Q: The target is a DUF3343 domain-containing protein from Megasphaera: MERYGLILFPETREAMTAEKEGRAHGFTVRIVPTPGKLVASCGFSLRYELSGEEALYHFLQDLFVRTDGWYHVMRQGLSTEYERWK

The starting binder is a nanobody, numbered sequentially along its chain: QVQLQESGGGSVQAGGSLTLSCAASGYTDSNLSMGWFRQAPGKENEGVAAIFGGGDLLTYADSVKGRFTISRDNAKDTVYLRMNSLKPEDTAIYYCASKDPRYKFGGPWKYWGQGTQVTVSS

Predicted complex (target, then binder):
Amino acid sequence: MERYGLILFPETREAMTAEKEGRAHGFTVRIVPTPGKLVASCGFSLRYELSGEEALYHFLQDLFVRTDGWYHVMRQGLSTEYERWK
Amino acid sequence: QVQLQESGGGSVQAGGSLTLSCAASGYTDSNLSMGWFRQAPGKENEGVAAIFGGGDLLTYADSVKGRFTISRDNAKDTVYLRMNSLKPEDTAIYYCASKDPRYKFGGPWKYWGQGTQVTVSS
Repeated sequence: MERYGLILFPETREAMTAEKEGRAHGFTVRIVPTPGKLVASCGFSLRYELSGEEALYHFLQDLFVRTDGWYHVMRQGLSTEYERWK
Repeated sequence: QVQLQESGGGSVQAGGSLTLSCAASGYTDSNLSMGWFRQAPGKENEGVAAIFGGGDLLTYADSVKGRFTISRDNAKDTVYLRMNSLKPEDTAIYYCASKDPRYKFGGPWKYWGQGTQVTVSS
């Protein structure tokens, strides 16, 4: 079973800013295509590790980066489940 | 324990200017991260501008970029928000906040002032 975090954004530039600044400040993040199961405003999302989730959340608030939802993702084989965290 | 005191709020007409001040006491490290937040009637609290560490990073909400400027005095215990080209939608209670001194970035905004009203009439 694989568990990770996913952030949706209103615009692609927000995802790009989050990845750039997050990496520059020590977070393990990468942009991924937004899963088709999620209702989204743009086609790119940010994958992050759950172990640093609270720190990343406050960091993006520090940058005033806008987000459209934070999800916990659970993958087991071909099954993927999404749970909204914030 | 950090204590924060805002001042400089008031009423102005659209297009006008105001400067808010926030004096920090109880901990006066030049690296204290501080910011301004606002809450309009019926809306959630939103970040406006912040200064992190000794000024390593300044951040602004998109809605205020180019109009507002955050700065810090030479003694590093007072932070200013210079607000130019004010609009009616800038009307809100403005709060000063700081991080726990242990954090430059990340972590929650822990200490909060009582707020100062800014009213912009058309």

A: All the structures and binding effects discussed here are computed predictions rather than measurements.

Q: What happens with S33P, R102N, F105R and P108R in the binder?

A: This variant ranks worse than the start. Originally, Phe105 in the binder's CDR3 loop rests against target His25 and Phe59, and Pro108 against target His58, while Ser33 and Arg102 make no steady contact. Two arginines may spoil that packing, but the variant cannot be placed reliably, so the cause is uncertain.

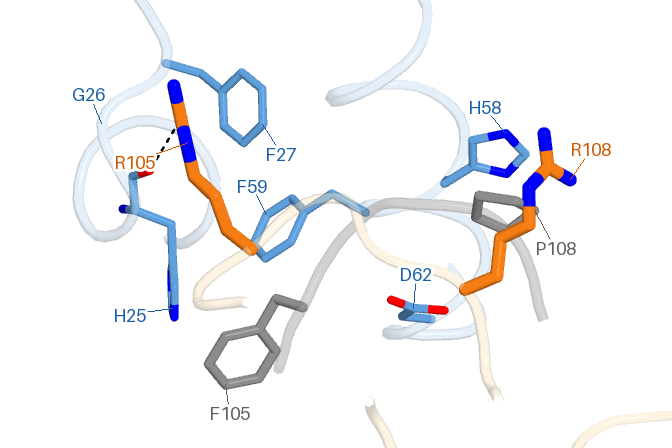
F105R and P108R near target His25, His58 and Phe59, with old side chains gray, new ones orange and target residues blue. Throughout, dashed lines are the polar contacts of just the one model drawn; the discussion ignores those that don't recur across predictions.

Q: How about T59Q with P108H?

A: The pair is predicted to be deleterious. Binder Thr59, in CDR2, hydrogen-bonds to the backbone of target Asp62 and lies against target Leu63 and Phe64. Both it and Pro108 give way to larger polar residues, and no trustworthy arrangement emerges to show which matters.

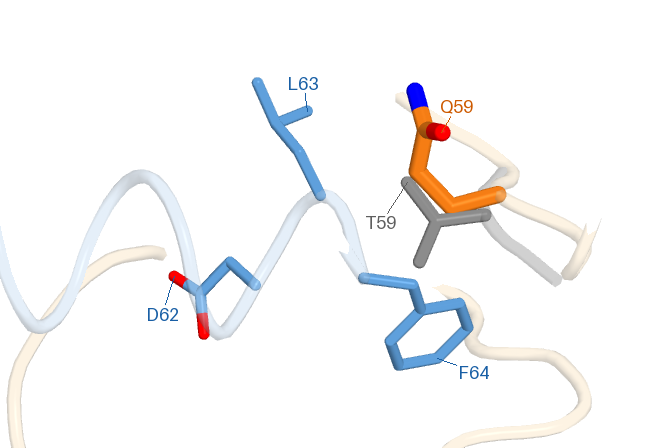
T59Q beside target Asp62, Leu63 and Phe64.

Q: And K99P alone?

A: It ranks worse. Lys99, in the binder's CDR3, forms a salt bridge with target Asp62. Proline removes the positive charge and constrains the backbone; either could explain the result, though the variant's position on the target is unclear.

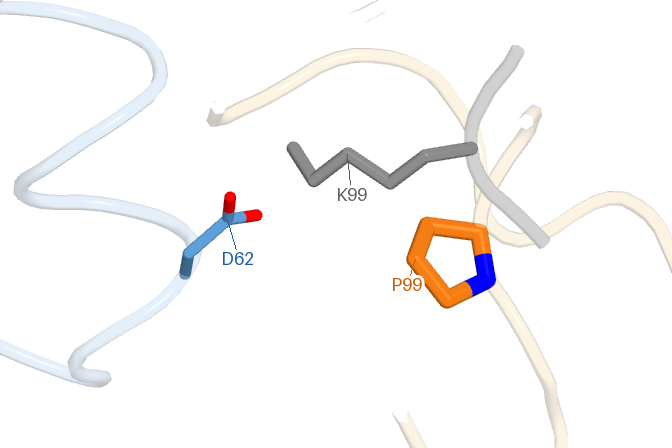
K99P with target Asp62.

Q: What does A50F do?

A: It ranks far better and becomes the current lead. In the binder's CDR2, Ala50 only grazes target Phe64, whereas Phe50 presses against both that ring and target Asp62, probably filling empty space. Binder Ala61 also gains contact with Phe64, and the binder's own Asp62 no longer sits near the like-charged target Glu14.

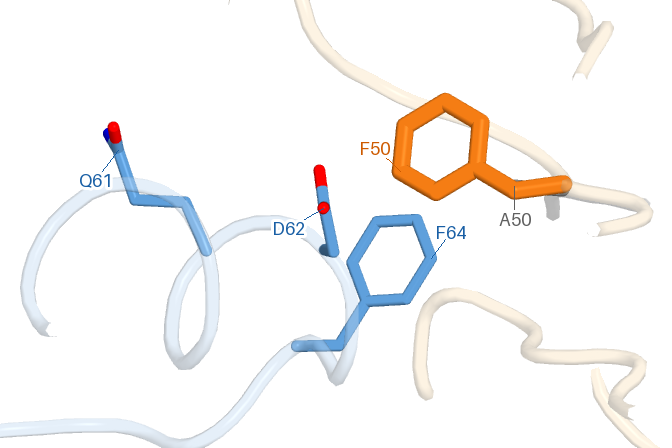
A50F with target Gln61, Asp62 and Phe64.

Q: With Phe50 in place, what about F52L, T59N, G106P and G107F?

A: Together they are predicted to be strongly deleterious. Binder Leu52 keeps little of Phe52's contact with target Asp62, and the hydrogen bonds from Thr59 and Gly106 to that residue disappear. Pro106 does meet target Ala55 and Phe59, but Phe107 finds no steady partner and binder Phe105 leaves target His25. A looser hold around Asp62 is a plausible cause.

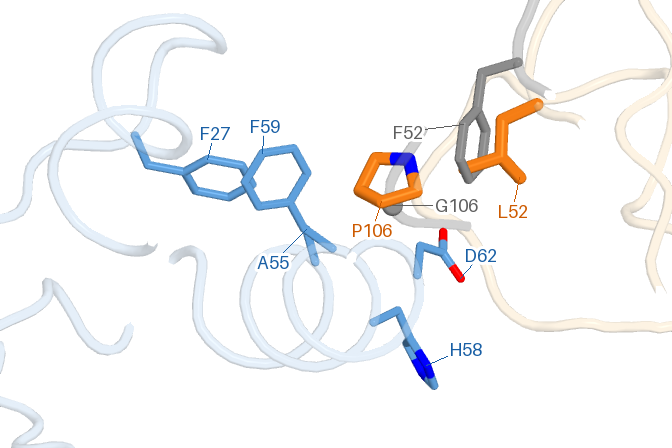
G106P and F52L among target Ala55, Phe59 and Asp62.

Q: How does T59R fare?

A: It ranks worse than the current lead. Binder Arg59 still lies against target Leu63 and Phe64 but lacks threonine's hydrogen bond. That uncompensated loss may be responsible, or a long, charged side chain may suit this hydrophobic patch poorly.

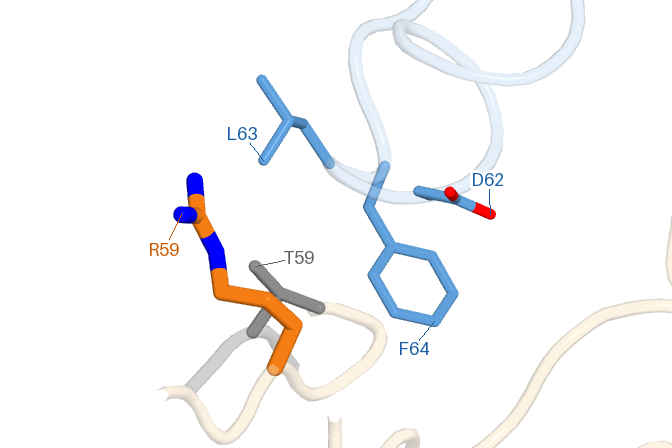
T59R beside target Asp62, Leu63 and Phe64.

Q: And D29S?

A: It is predicted to be neutral and is not kept. Neither aspartate nor serine at this binder CDR1 position touches the target steadily.

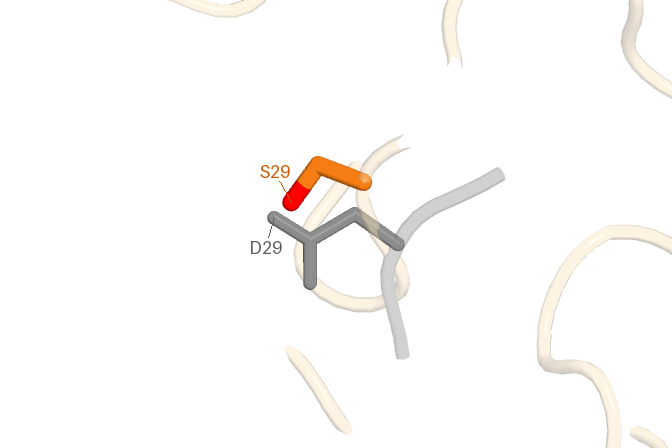
D29S, with no target residue close enough to draw.

Q: What comes of F50R with T59L?

A: The variant ranks far worse. It gives up the binder's aromatic ring against target Asp62 and Phe64, along with Thr59's hydrogen-bonding hydroxyl. Arginine might seem a natural partner for aspartate, but no dependable model of the complex supports that pairing.

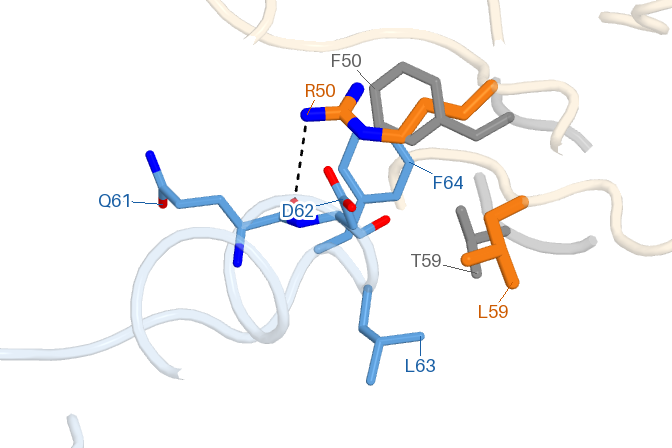
F50R and T59L near target Asp62, Leu63 and Phe64.

Q: What about T59I, F105N, G106T and P108V?

A: This set is predicted to be deleterious. Binder Ile59 and Val108 preserve their predecessors' packing, but positions 59 and 106 lose their hydrogen bonds to target Asp62, and Asn105 lets go of target His25 and Phe59. New contacts, binder Leu57 with His25 and binder Trp109 with Asp62, apparently fail to compensate.

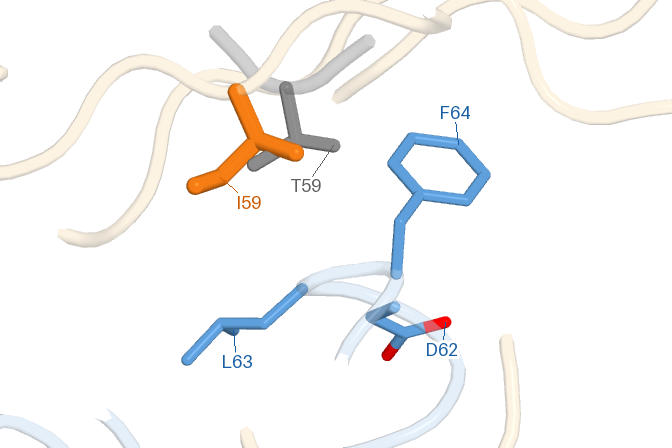
T59I beside target Asp62, Leu63 and Phe64.

Q: And D29S combined with G107A?

A: That ranks better, and both mutations join the current lead. Binder Ser29 still has no steady contact, while Ala107 brushes target Asp62 as well as the His58 that glycine grazes. Since D29S alone is neutral, G107A is the likelier contributor, perhaps by stiffening CDR3. The contacts themselves explain little, and binder Trp109 even loses its hydrogen bond to target Asp62.

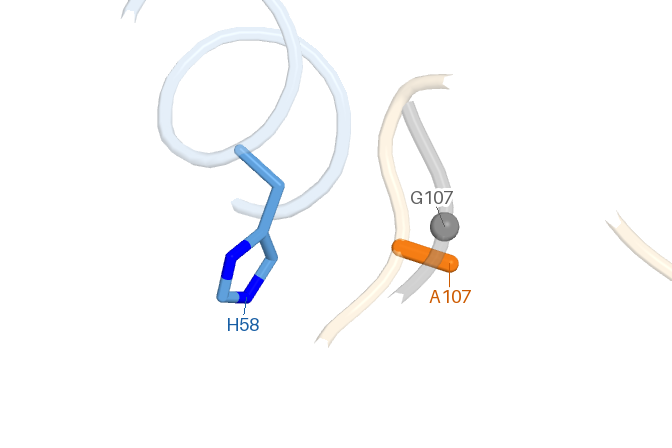
G107A near target His58.

Q: From there, what do F50A, T59Y, K99L and A107G do?

A: They are predicted to be strongly deleterious. Without Phe50's packing and Lys99's salt bridge, the nanobody sits differently on the target. Its Tyr59 meets target Met16, Glu19, Ile31 and Phe44, hydrogen-bonding to Glu19, and its Gly107 makes backbone hydrogen bonds with target Ser41 and Gly43. These seem a poor substitute for the original site.

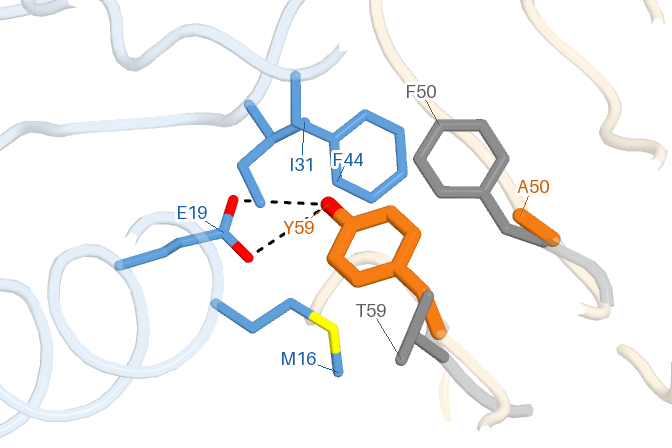
T59Y and F50A with target Met16, Glu19, Ile31 and Phe44, the old binder overlaid on the new pose.

Q: How about T28I, S29D, F50A and A107G?

A: This variant ranks far worse. It amounts to the starting binder plus T28I, and neither position 28 nor 29 engages the target. Ala50 loses the contacts with target Asp62 and Phe64, and binder Ala61 also parts from Phe64. That mirrors the earlier gain from A50F, although removing Ala107 may contribute.

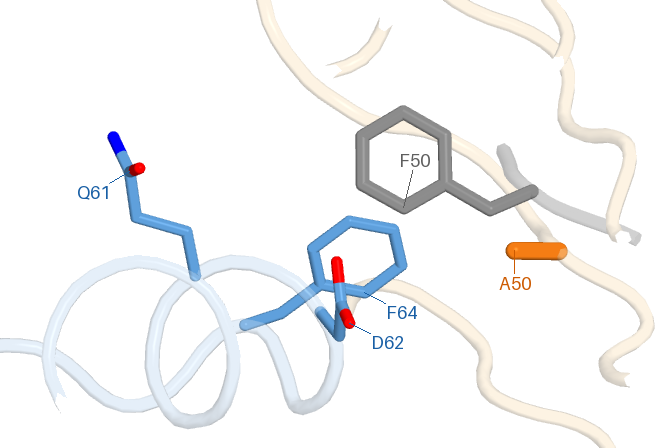
F50A with target Gln61, Asp62 and Phe64.

Q: What happens with F50Y, T59I, F105W and P108R?

A: The combination is predicted to be beneficial, and all four pass into the current lead. Binder Tyr50 and Ile59 retain their positions' packing, though isoleucine cannot make threonine's hydrogen bond. Where Phe105 in the previous lead rests only on target Phe59, Trp105 also covers target His25 and hydrogen-bonds to its backbone, something an indole NH allows. Arg108 hardly reaches target His58.

Elsewhere, binder Leu57 meets His25, and binder Trp109 packs against and hydrogen-bonds to target Asp62, while Gly106 loses its bond there. The larger ring at 105 is an appealing explanation, but no single mutation can be credited.

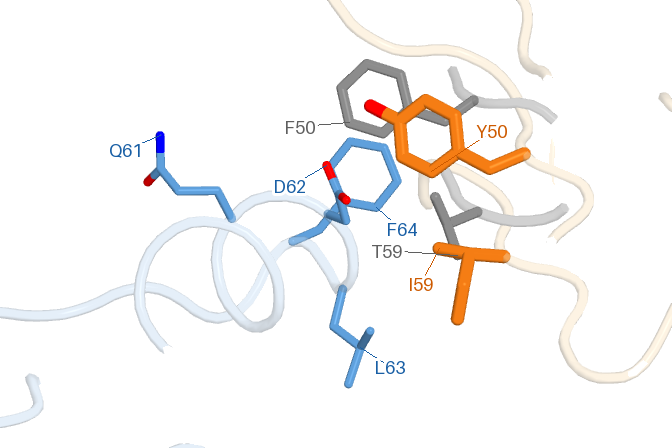
T59I and F50Y near target Asp62, Leu63 and Phe64.

Q: And L57M with R108V?

A: The pair ranks worse. In the binder's CDR2, Met57 contacts target Leu63 instead of His25. Val108 sits more closely against target His58 than arginine does, but binder Trp109 stops packing against target Asp62. The losses seem to outweigh the gains.

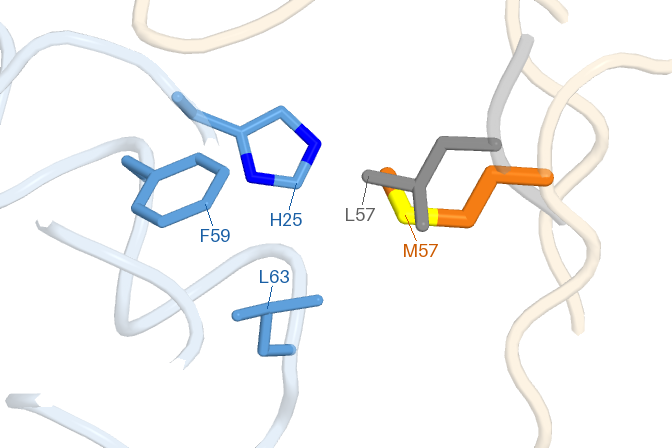
L57M among target His25, Phe59 and Leu63.

Q: What about W105I with W109H?

A: The predicted effect is strongly deleterious. One binder tryptophan serves target His25 and Phe59, the other target Asp62, each with a broad ring and a hydrogen bond. Smaller residues probably cannot do both jobs, though the variant has no reliable placement to confirm this.

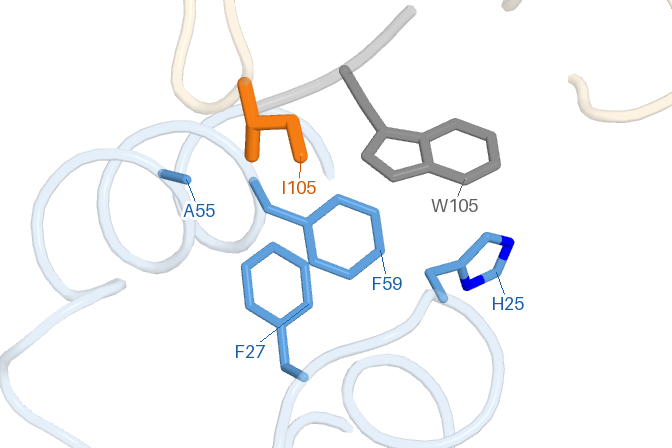
W105I near target His25 and Phe59, the variant overlaid on the earlier design's pose.

Q: And W105S with G106L?

A: It ranks far worse than the current lead. Serine lacks the ring that binder Trp105 lays against target His25 and Phe59, and leucine may crowd the spot where Gly106 skims target Glu54, Ala55, His58 and Phe59. Both ideas are tentative, since the modelled complex is uncertain.

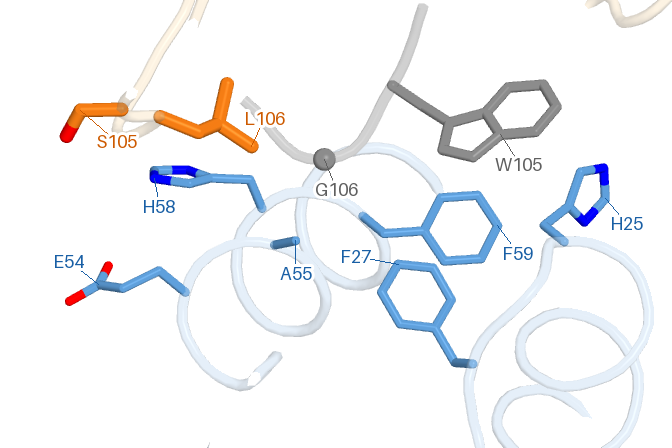
G106L and W105S near target His25, Ala55, His58 and Phe59, the variant overlaid on the earlier design's pose.

Q: Which design is best overall?

A: The one carrying D29S, A50Y, T59I, F105W, G107A and P108R ranks far better than the start, with a confidently predicted interface. Its sequence is: QVQLQESGGGSVQAGGSLTLSCAASGYTSSNLSMGWFRQAPGKENEGVAYIFGGGDLLIYADSVKGRFTISRDNAKDTVYLRMNSLKPEDTAIYYCASKDPRYKWGARWKYWGQGTQVTVSS

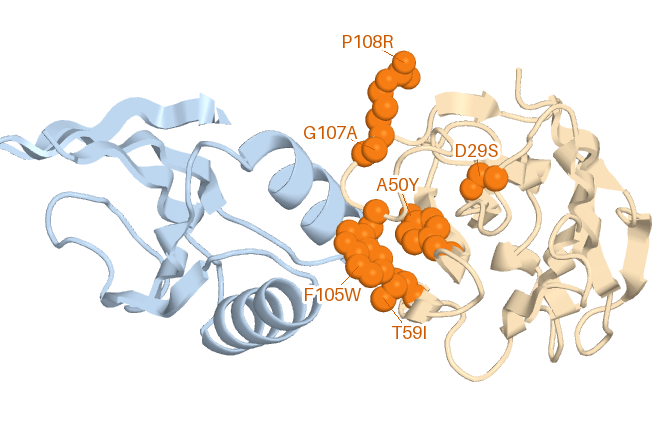
The whole final complex, target pale blue and binder pale orange, with side chains that differ from the start as orange spheres.

Q: So what does this target want from a binder?

A: The predictions favor surrounding target Asp62 with a positive charge from binder Lys99, aromatic rings at 50 and 52, and a hydrogen-bonding Trp109. Target Leu63 and Phe64 suit a compact threonine or isoleucine at binder position 59, with the ring at 50 and framework Ala61 also covering Phe64. Target His25 and Phe59 suit a large aromatic at binder position 105, supported by Leu57 against His25. Small residues, Gly106 and Ala107, are favored next along the loop.

The changes to avoid are removing Lys99 or putting arginine at 59 and, judging from combined mutations, replacing the interface aromatics with smaller or charged residues or enlarging Gly106. Individual hydrogen bonds appear exchangeable when the aromatic packing and salt bridge remain.